The EH domain of Schizosaccharomyces pombe UBA domain-containing protein 8 presents a mixed chemical problem: a hydrophobic patch between helices lies beside a stretch rich in aspartate. A binder must cover the nonpolar surface while replacing the water it strips from nearby charged groups. The binder examined here is a nanobody. All effects on binding described below come from a structure prediction model, and none from a laboratory experiment.

Target sequence: DRSNFYQLFSKIDNENKGYIVGGEAVPFFMASHLDSEELARIWDTVDTQDRGYIDKDEFAVAMEIIKLRLSGKSLASILAYDDNPTEPTMQQNLVSDDT

Starting nanobody: QVQLVETGGGLVQPGGSLRLSCTASGFPVNDYSMNWVRQAPGKGLEWLSGITRSVGTTYYADSVKGRFTISRDNAKNTLYLQMNSLQPDDTAVYFCAKAKFPSSLFLPTIDLYDYWGQGTQVTVSS

Co-folded model of the target and the binder:
């Protein structure tokens, strides 16, 4: 899938700038039929410095996130953010542990 | 209450310059992508330029690149468009617009602008 995403990136970045801006990505992101708010959050996750553009590696990560979202996983699950930061159920998931 | 108010339009000779201003109220201009869009007579909307939130990275349509400069003054909550080397086909109503989301993904996506100014007329004519 990475190789396929890199090939797609090259088609979008037809001037070989080494990056794409949001407007260039929108047709491909919107084809997922995810809503604009989710797509905006995905973009912000990979555009970590808030530059307004992403390189091919960041694009591939964004497409992987979209693919996982389309498989039915929640965005919270995919991005690994946790509403329960320390001790959601601080019970051990395994009985081991006396030592 | 969110409002955007453009000023600075007018009549200018070919080769001339104008600076448009867009004063925002109800939100800080550096919290969202801000954009300039124009509509020439009988034509659709044409995205011209945008500036990202916070960092303020600027983007331009090819038709205006090198001639137009977007900027903002956060203290005055005002967006600017400096237009140089104006030509008759730059004649249009010019709008400033606020992106619905803070994200830069949809910066030039006109359908996702939630607030628009009333527009200011620019006419380039001998």
């Amino acid at each position: 899938d990475r190789s396929n995403f890199y090939q797609l990136f090259s088609k979008i970045d037809n001037e070989n700038k080494g990056y794409i801006v949001g407007g260039e990505a929108v047709p491909f992101f919107m084809a997922s039929h995810l809503d604009s708010e989710e797509l905006a959050r995905i973009w912000d996750t990979v555009d970590t410095q808030d530059r307004g553009y992403i390189d091919k590696d960041e694009f591939a990560v964004a497409m992987e996130i979209i693919k996982l979202r389309l498989s039915g996983k929640s965005l919270a699950s995919i991005l690994a953010y946790d509403d329960n930061p320390t001790e959601p159920t601080m019970q051990q998931n395994l009985v081991s542990d006396d030592t | 209450q969110v409002q955007l108010v453009e000023t600075g339009g007018g009549l200018v000779q070919p080769g001339g310059s104008l600076r448009l201003s867009c004063t925002a109220s109800g939100f800080p201009v550096n919290d969202y992508s801000m954009n300039w869009v124009r509509q020439a007579p009988g034509k659709g909307l044409e995205w011209l330029s945008g500036i990202t939130r916070s960092v303020g990275t600027t983007y331009y349509a090819d038709s205006v690149k090198g001639r137009f400069t977007i900027s903002r003054d956060n203290a005055k909550n005002t967006l600017y468009l400096q237009m140089n080397s104006l030509q008759p086909d730059d004649t249009a109503v010019y709008f400033c617009a606020k992106a619905k989301f803070p994200s830069s993904l949809f910066l030039p996506t006109i359908d996702l602008y939630d607030y628009w100014g009333q527009g200011t007329q620019v006419t380039v004519s001998s």

Numbering is sequential along each chain rather than by an antibody scheme, and residues belong to the nanobody unless assigned to the target. Initially, Leu105 and Phe106 of CDR3 cover the patch around target Val26, Leu39 and Trp43, while Arg53 of CDR2 pairs with target Asp44 and Asp50. Each mutant is compared with the parent sequence, the best design up to that point.

The first mutant carries p.Phe101Tyr in CDR3, where phenylalanine rests against target Ser36, Glu37 and Ala40. The calculation is indifferent, and the parent sequence stays. Tyrosine keeps these contacts and adds a hydrogen bond to target Ser36, which may only repay the cost of desolvating its hydroxyl.

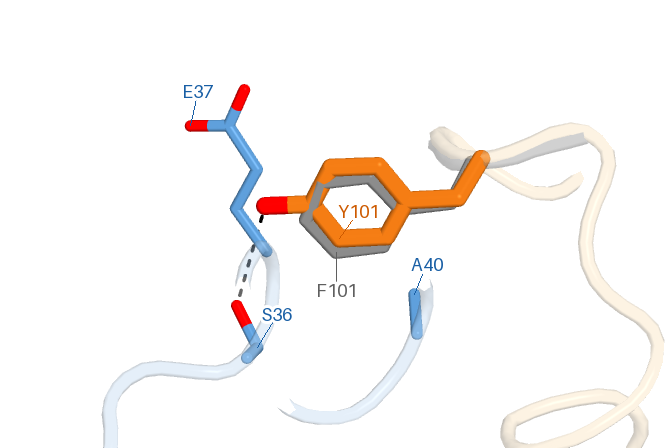
The p.Phe101Tyr site, with the old side chain in gray, the new one in orange, and target Ser36, Glu37 and Ala40 in blue. Only one of the repeated predictions is pictured each time, with dashes for its possible hydrogen bonds; the text goes by what most predictions agree on, which may be fewer bonds.

The second mutant combines p.Asp31Thr, p.Ser54Arg, p.Val55Ser and p.Phe101Tyr. Asp31 in CDR1 has no stable contact, Ser54 and Val55 in CDR2 graze target Asp50, and Phe101 lies on its helix as before. The result is again neutral, and nothing is retained. Arg54 forms a salt bridge with target Asp44 and Ser55 hydrogen-bonds to target Asp50, but Arg53 loses its salt bridge to the latter, so gains and losses may cancel.

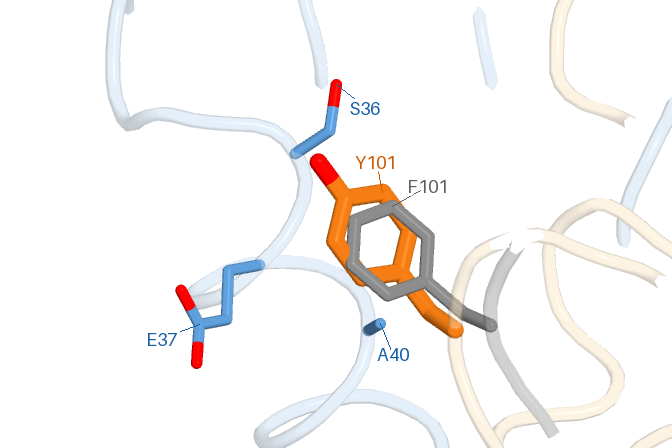
Substitution p.Phe101Tyr beside target Ser36, Glu37 and Ala40.

The third mutant joins p.Ser54Arg, p.Val55Ser and p.Phe101Tyr with p.Leu112Phe, at a CDR3 leucine that brushes target Ser36. It is strongly disfavored by the calculation and is discarded. The nanobody cannot be placed reliably, so contacts offer no explanation.

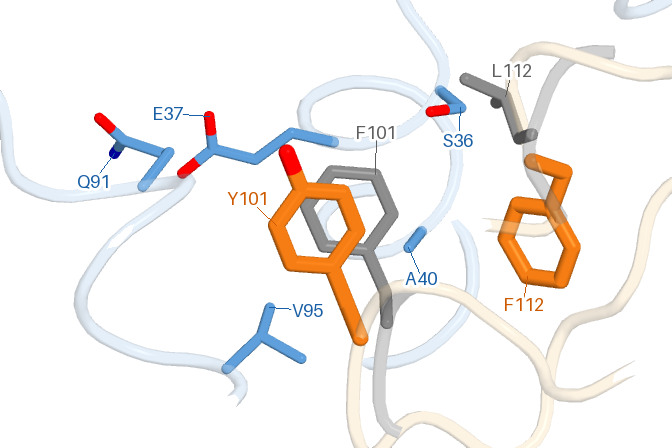
Substitutions p.Phe101Tyr and p.Leu112Phe, with the parent overlaid on the new pose, near target Ser36, Glu37, Ala40, Gln91 and Val95.

In the fourth mutant, p.Thr57Asn and p.Ile110Pro accompany p.Phe101Tyr. Thr57 in CDR2 hydrogen-bonds to the backbone of target Arg51, while Ile110 in CDR3 has no lasting contact. The calculation disfavors the set, which is dropped. Asn57 preserves the bond, but Phe106 leaves target Leu39 and Ala40, and Tyr59 loses its bond to target Gly52. Proline may distort CDR3, although its effect is not isolated.

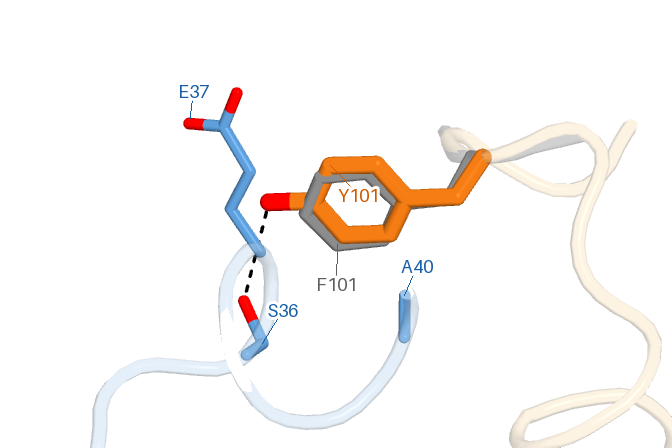
Target Ser36, Glu37 and Ala40 around p.Phe101Tyr.

The fifth mutant contains p.Ser54Met, p.Ser103Val and p.Leu105Gly. Ser54 skims target Asp50, Ser103 touches target Ala40 and bonds to target Asp44, and Leu105 sits among target Gly22, Val26, Phe29, Leu39 and Trp43. This mutant is disfavored and set aside. No dependable pose emerges, plausibly because glycine leaves the hydrophobic pocket empty and valine lacks the serine hydroxyl.

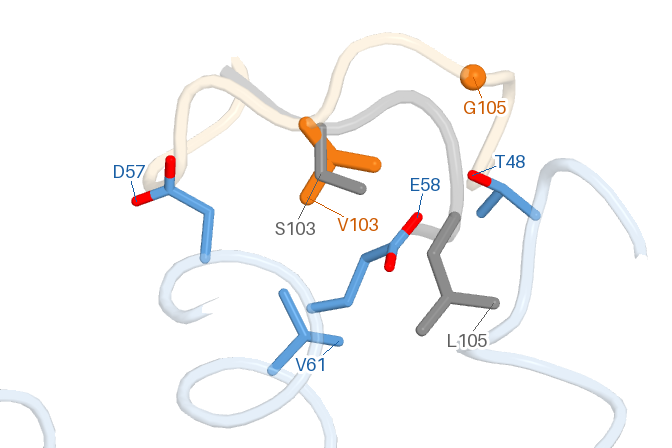
Substitutions p.Leu105Gly and p.Ser103Val, with the parent overlaid on the new pose, near target Thr48, Asp57, Glu58 and Val61.

The sixth mutant brings p.Ser33Ala in CDR1, p.Ser54Arg in CDR2, and p.Ala99Gly and p.Thr109Arg in CDR3. Ser33 and Ala99 lack stable contacts, while Ser54 and Thr109 lightly touch target Asp50 and Val26, respectively. Favored by the calculation, it becomes the parent sequence. Arg54 lies against target Asp50 and forms a salt bridge with it, whereas Arg109 remains peripheral. Added positive charge at the acidic loop is a plausible contributor, but Arg54 also occurs in the second and third mutants, so any benefit appears to depend on context.

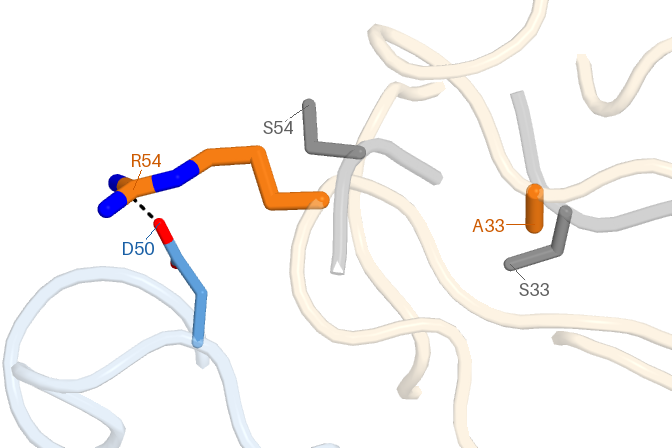
Substitutions p.Ser54Arg and p.Ser33Ala, shown with target Asp50.

The seventh mutant alters CDR3 through p.Phe101Tyr, p.Leu112Phe and p.Tyr113Met. Phe101 covers target Ser36, Glu37 and Ala40, Leu112 just reaches that serine, and Tyr113 has no steady partner. The calculation favors the combination, and all three are kept. Tyr101 hydrogen-bonds to target Ser36, Phe112 presses against it, and the Leu105 backbone bonds to that of target Gly23. CDR3 may fit more closely as a whole. Because Tyr101 is neutral alone and the same aromatic pair appears in the third mutant, Met113 or the revised parent may matter.

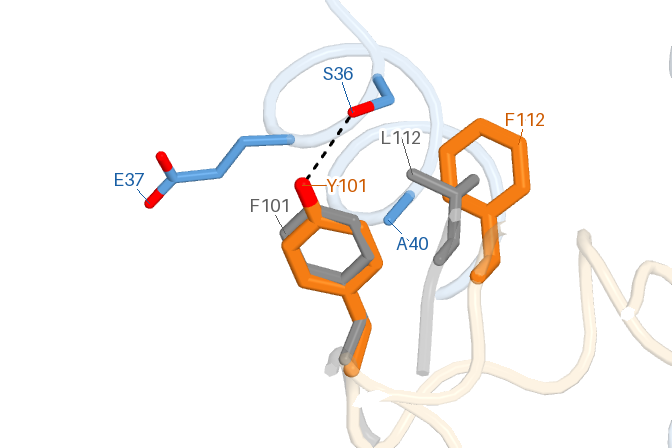
Substitutions p.Phe101Tyr and p.Leu112Phe next to target Ser36, Glu37 and Ala40.

The eighth mutant, p.Pro108Gly, replaces a CDR3 proline in marginal contact with target Gly23. It is favored and carried forward. Gly108 makes no stable contact, but Arg109 now settles against target Val26, while the backbone bond from Leu105 to target Gly23 disappears. The likely benefit is indirect, with a freer backbone letting the neighboring arginine approach.

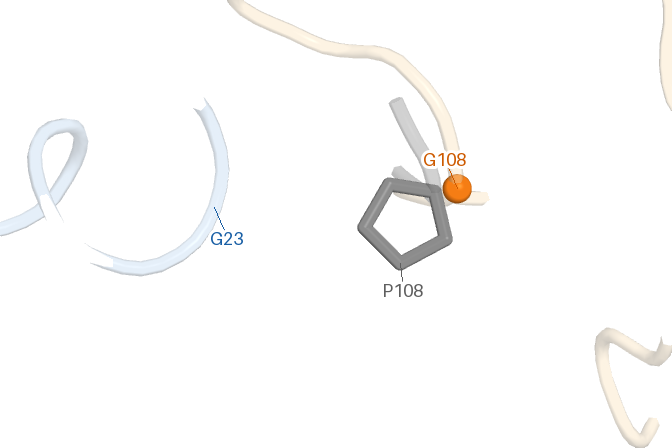
Substitution p.Pro108Gly and target Gly23.

The ninth mutant comprises p.Arg53Lys, p.Val55His and p.Arg109Val. Arg53 pairs with target Asp44 and Asp50, Val55 leans on target Asp50, and Arg109 on target Val26. The calculation disfavors it, leaving the parent sequence in place. Lys53 keeps the salt bridges and His55 reaches target Arg51, but Val109 loses contact. The Arg54 salt bridge and the bond from Ser103 to target Asp44 also vanish, and these scattered losses may outweigh the gains.

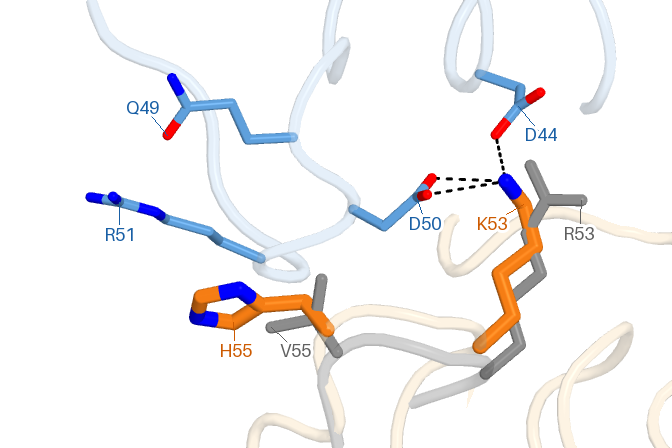
Substitutions p.Arg53Lys and p.Val55His among target Asp44, Gln49, Asp50 and Arg51.

The tenth mutant carries only p.Val55Ser, at the valine resting on target Asp50. It is favored by the calculation and adopted. Ser55, Thr52 and Arg53 gain hydrogen bonds with target Asp50 that involve backbone groups. Arg53 and Arg54 give up their salt bridges to that residue, and both now pair with target Asp44. A small polar side chain probably lets the loops mesh in this background. Every substitution of the strongly disfavored third mutant is now in the parent sequence, which shows how much the surroundings count.

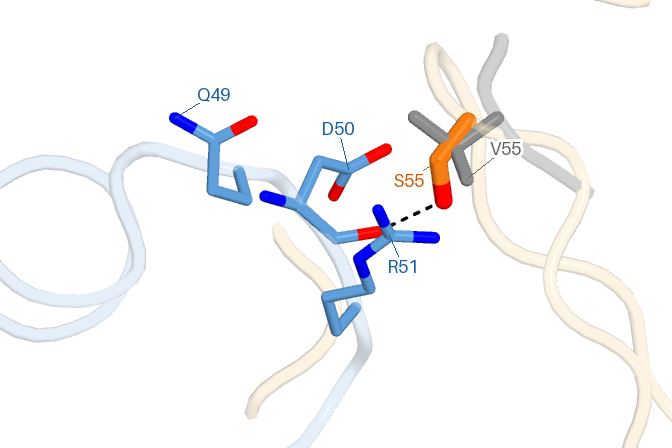
Substitution p.Val55Ser facing target Gln49, Asp50 and Arg51.

The eleventh mutant, p.Asn30Asp, changes a CDR1 residue with no persistent contact. The calculation shows no preference, so asparagine stays. Asp30 also remains uninvolved. Elsewhere, Arg54 loses its salt bridge while Thr57 and Tyr59 gain contacts with target Arg51 and Val21, shifts that apparently balance.

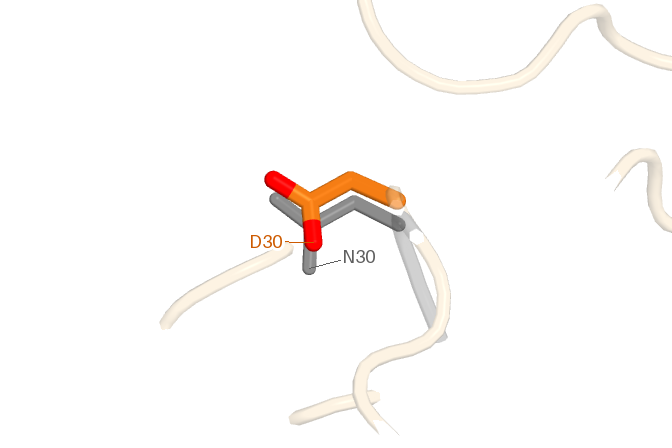
Substitution p.Asn30Asp, with no target residue near enough to draw.

The twelfth mutant, p.Asp31Thr, alters the adjacent residue, which likewise lacks a stable contact. The calculation favors it, and it joins the parent sequence. No contact changes to account for this. Removing a negative charge could ease long-range repulsion from an acidic target, but adding one at position 30 is neutral, as is the second mutant containing Thr31, so this reading is tentative.

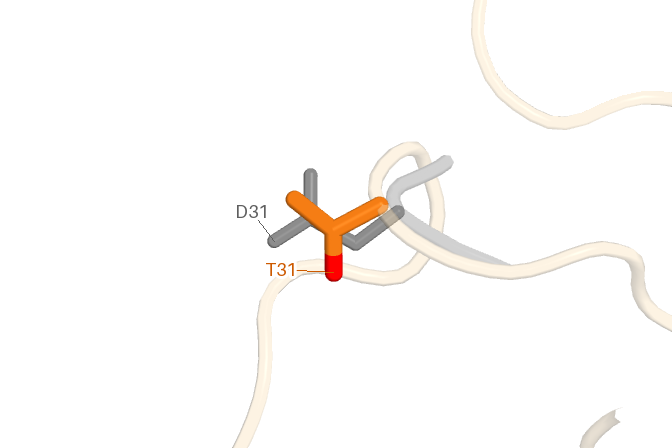
Substitution p.Asp31Thr, with no target residue within drawing range.

The thirteenth mutant places p.Arg53Tyr, p.Arg54Tyr and p.Tyr59Trp in CDR2. Both arginines pair with target Asp44, Arg54 also bonds to the backbone of target Asp47 and Thr48, and Tyr59 contacts target Arg51 and Gly52. It is disfavored by the calculation and not retained. The new tyrosines keep their backbone bonds to target Asp50, and Trp59 spreads over target Val21, Gly52 and Tyr53. The salt bridges are gone, however, and extra aromatic contact seems a poor exchange for charge pairing.

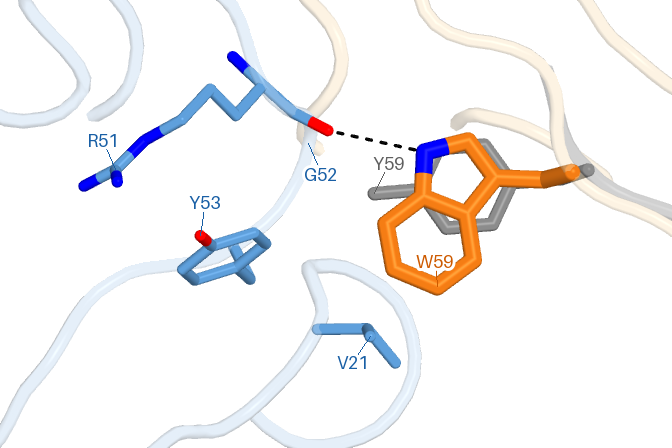
Substitution p.Tyr59Trp with target Val21, Arg51, Gly52 and Tyr53.

The fourteenth mutant, p.Thr57Trp, enlarges a CDR2 residue lying against target Arg51. The computed outcome is essentially unchanged, and threonine remains. Trp57 additionally reaches target Tyr53, while Arg109 loses a hydrogen bond to the backbone of target Gly23. The position appears to accept bulk without profiting from it.

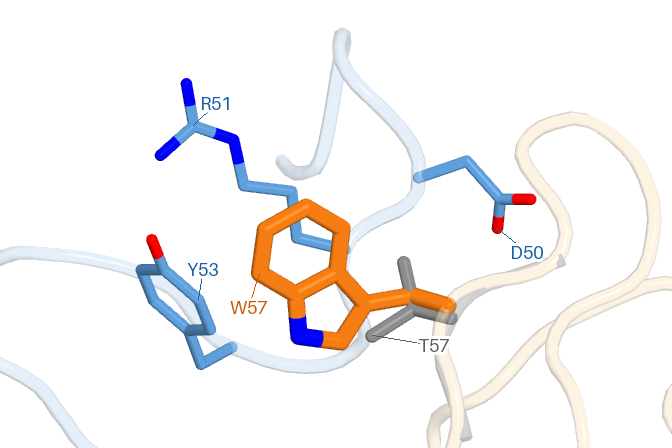
Substitution p.Thr57Trp alongside target Asp50, Arg51 and Tyr53.

The fifteenth mutant carries p.Tyr101His, p.Ser103Tyr and p.Ser104Met in CDR3. Tyr101 contacts target Ser36, Glu37 and Ala40, Ser103 bonds to the backbone of target Ala40, and Ser104 bonds to target Trp43 and Asp47. The calculation strongly disfavors it, and the parent sequence stands. No trustworthy pose results. Large residues probably cannot fit where the serines meet the target, although the histidine may contribute.

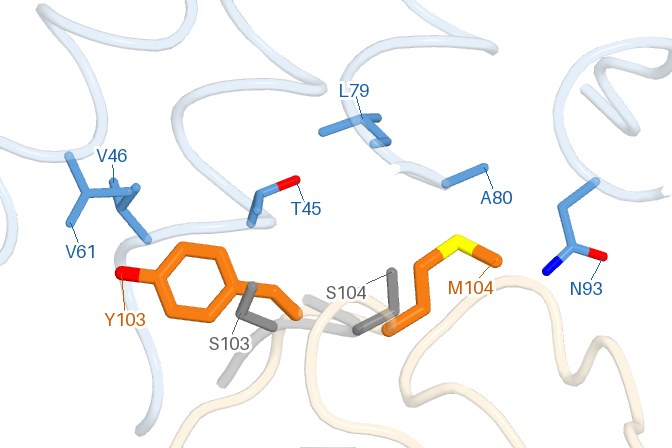
Substitutions p.Ser104Met and p.Ser103Tyr, with the parent overlaid on the new pose, near target Thr45, Val46, Val61, Leu79, Ala80 and Asn93.

The best design overall is the twelfth mutant, which is strongly favored over the start and has a confidently predicted interface. It carries p.Asp31Thr, p.Ser33Ala, p.Ser54Arg, p.Val55Ser, p.Ala99Gly, p.Phe101Tyr, p.Pro108Gly, p.Thr109Arg, p.Leu112Phe and p.Tyr113Met.

Final nanobody: QVQLVETGGGLVQPGGSLRLSCTASGFPVNTYAMNWVRQAPGKGLEWLSGITRRSGTTYYADSVKGRFTISRDNAKNTLYLQMNSLQPDDTAVYFCAKGKYPSSLFLGRIDFMDYWGQGTQVTVSS

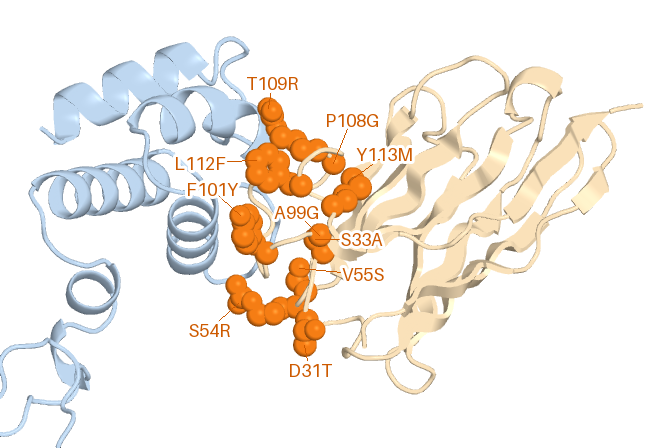
The final complex, with the target in pale blue, the nanobody in pale orange, and side chains that differ from the start as orange spheres.

The predictions favor a binder that meets each half of this site with its own chemistry. In CDR3, hydrophobic Leu105 and Phe106 cover the patch formed by target Val26, Phe29, Met30, Leu39 and Trp43. Small hydroxyl-bearing residues at 103 and 104 hydrogen-bond beside it, aromatic rings at 101 and 112 meet target Ser36, and glycine at 108 appears to help Arg109 reach target Val26. In CDR2, the preferred design has arginines at 53 and 54 facing target Asp44, with small polar Thr52 and Ser55 bonding to target Asp50 and Tyr59 resting on the same target loop.

The predictions disfavor combinations that remove the Leu105 side chain, enlarge the CDR3 serines, trade the CDR2 arginines for aromatics, shorten Arg109 or put proline at 110, though none of these changes is tested alone. Extra bulk at 57 brings no computed gain, and a substitution that is neutral or disfavored in one combination can be favored once the surrounding loops change.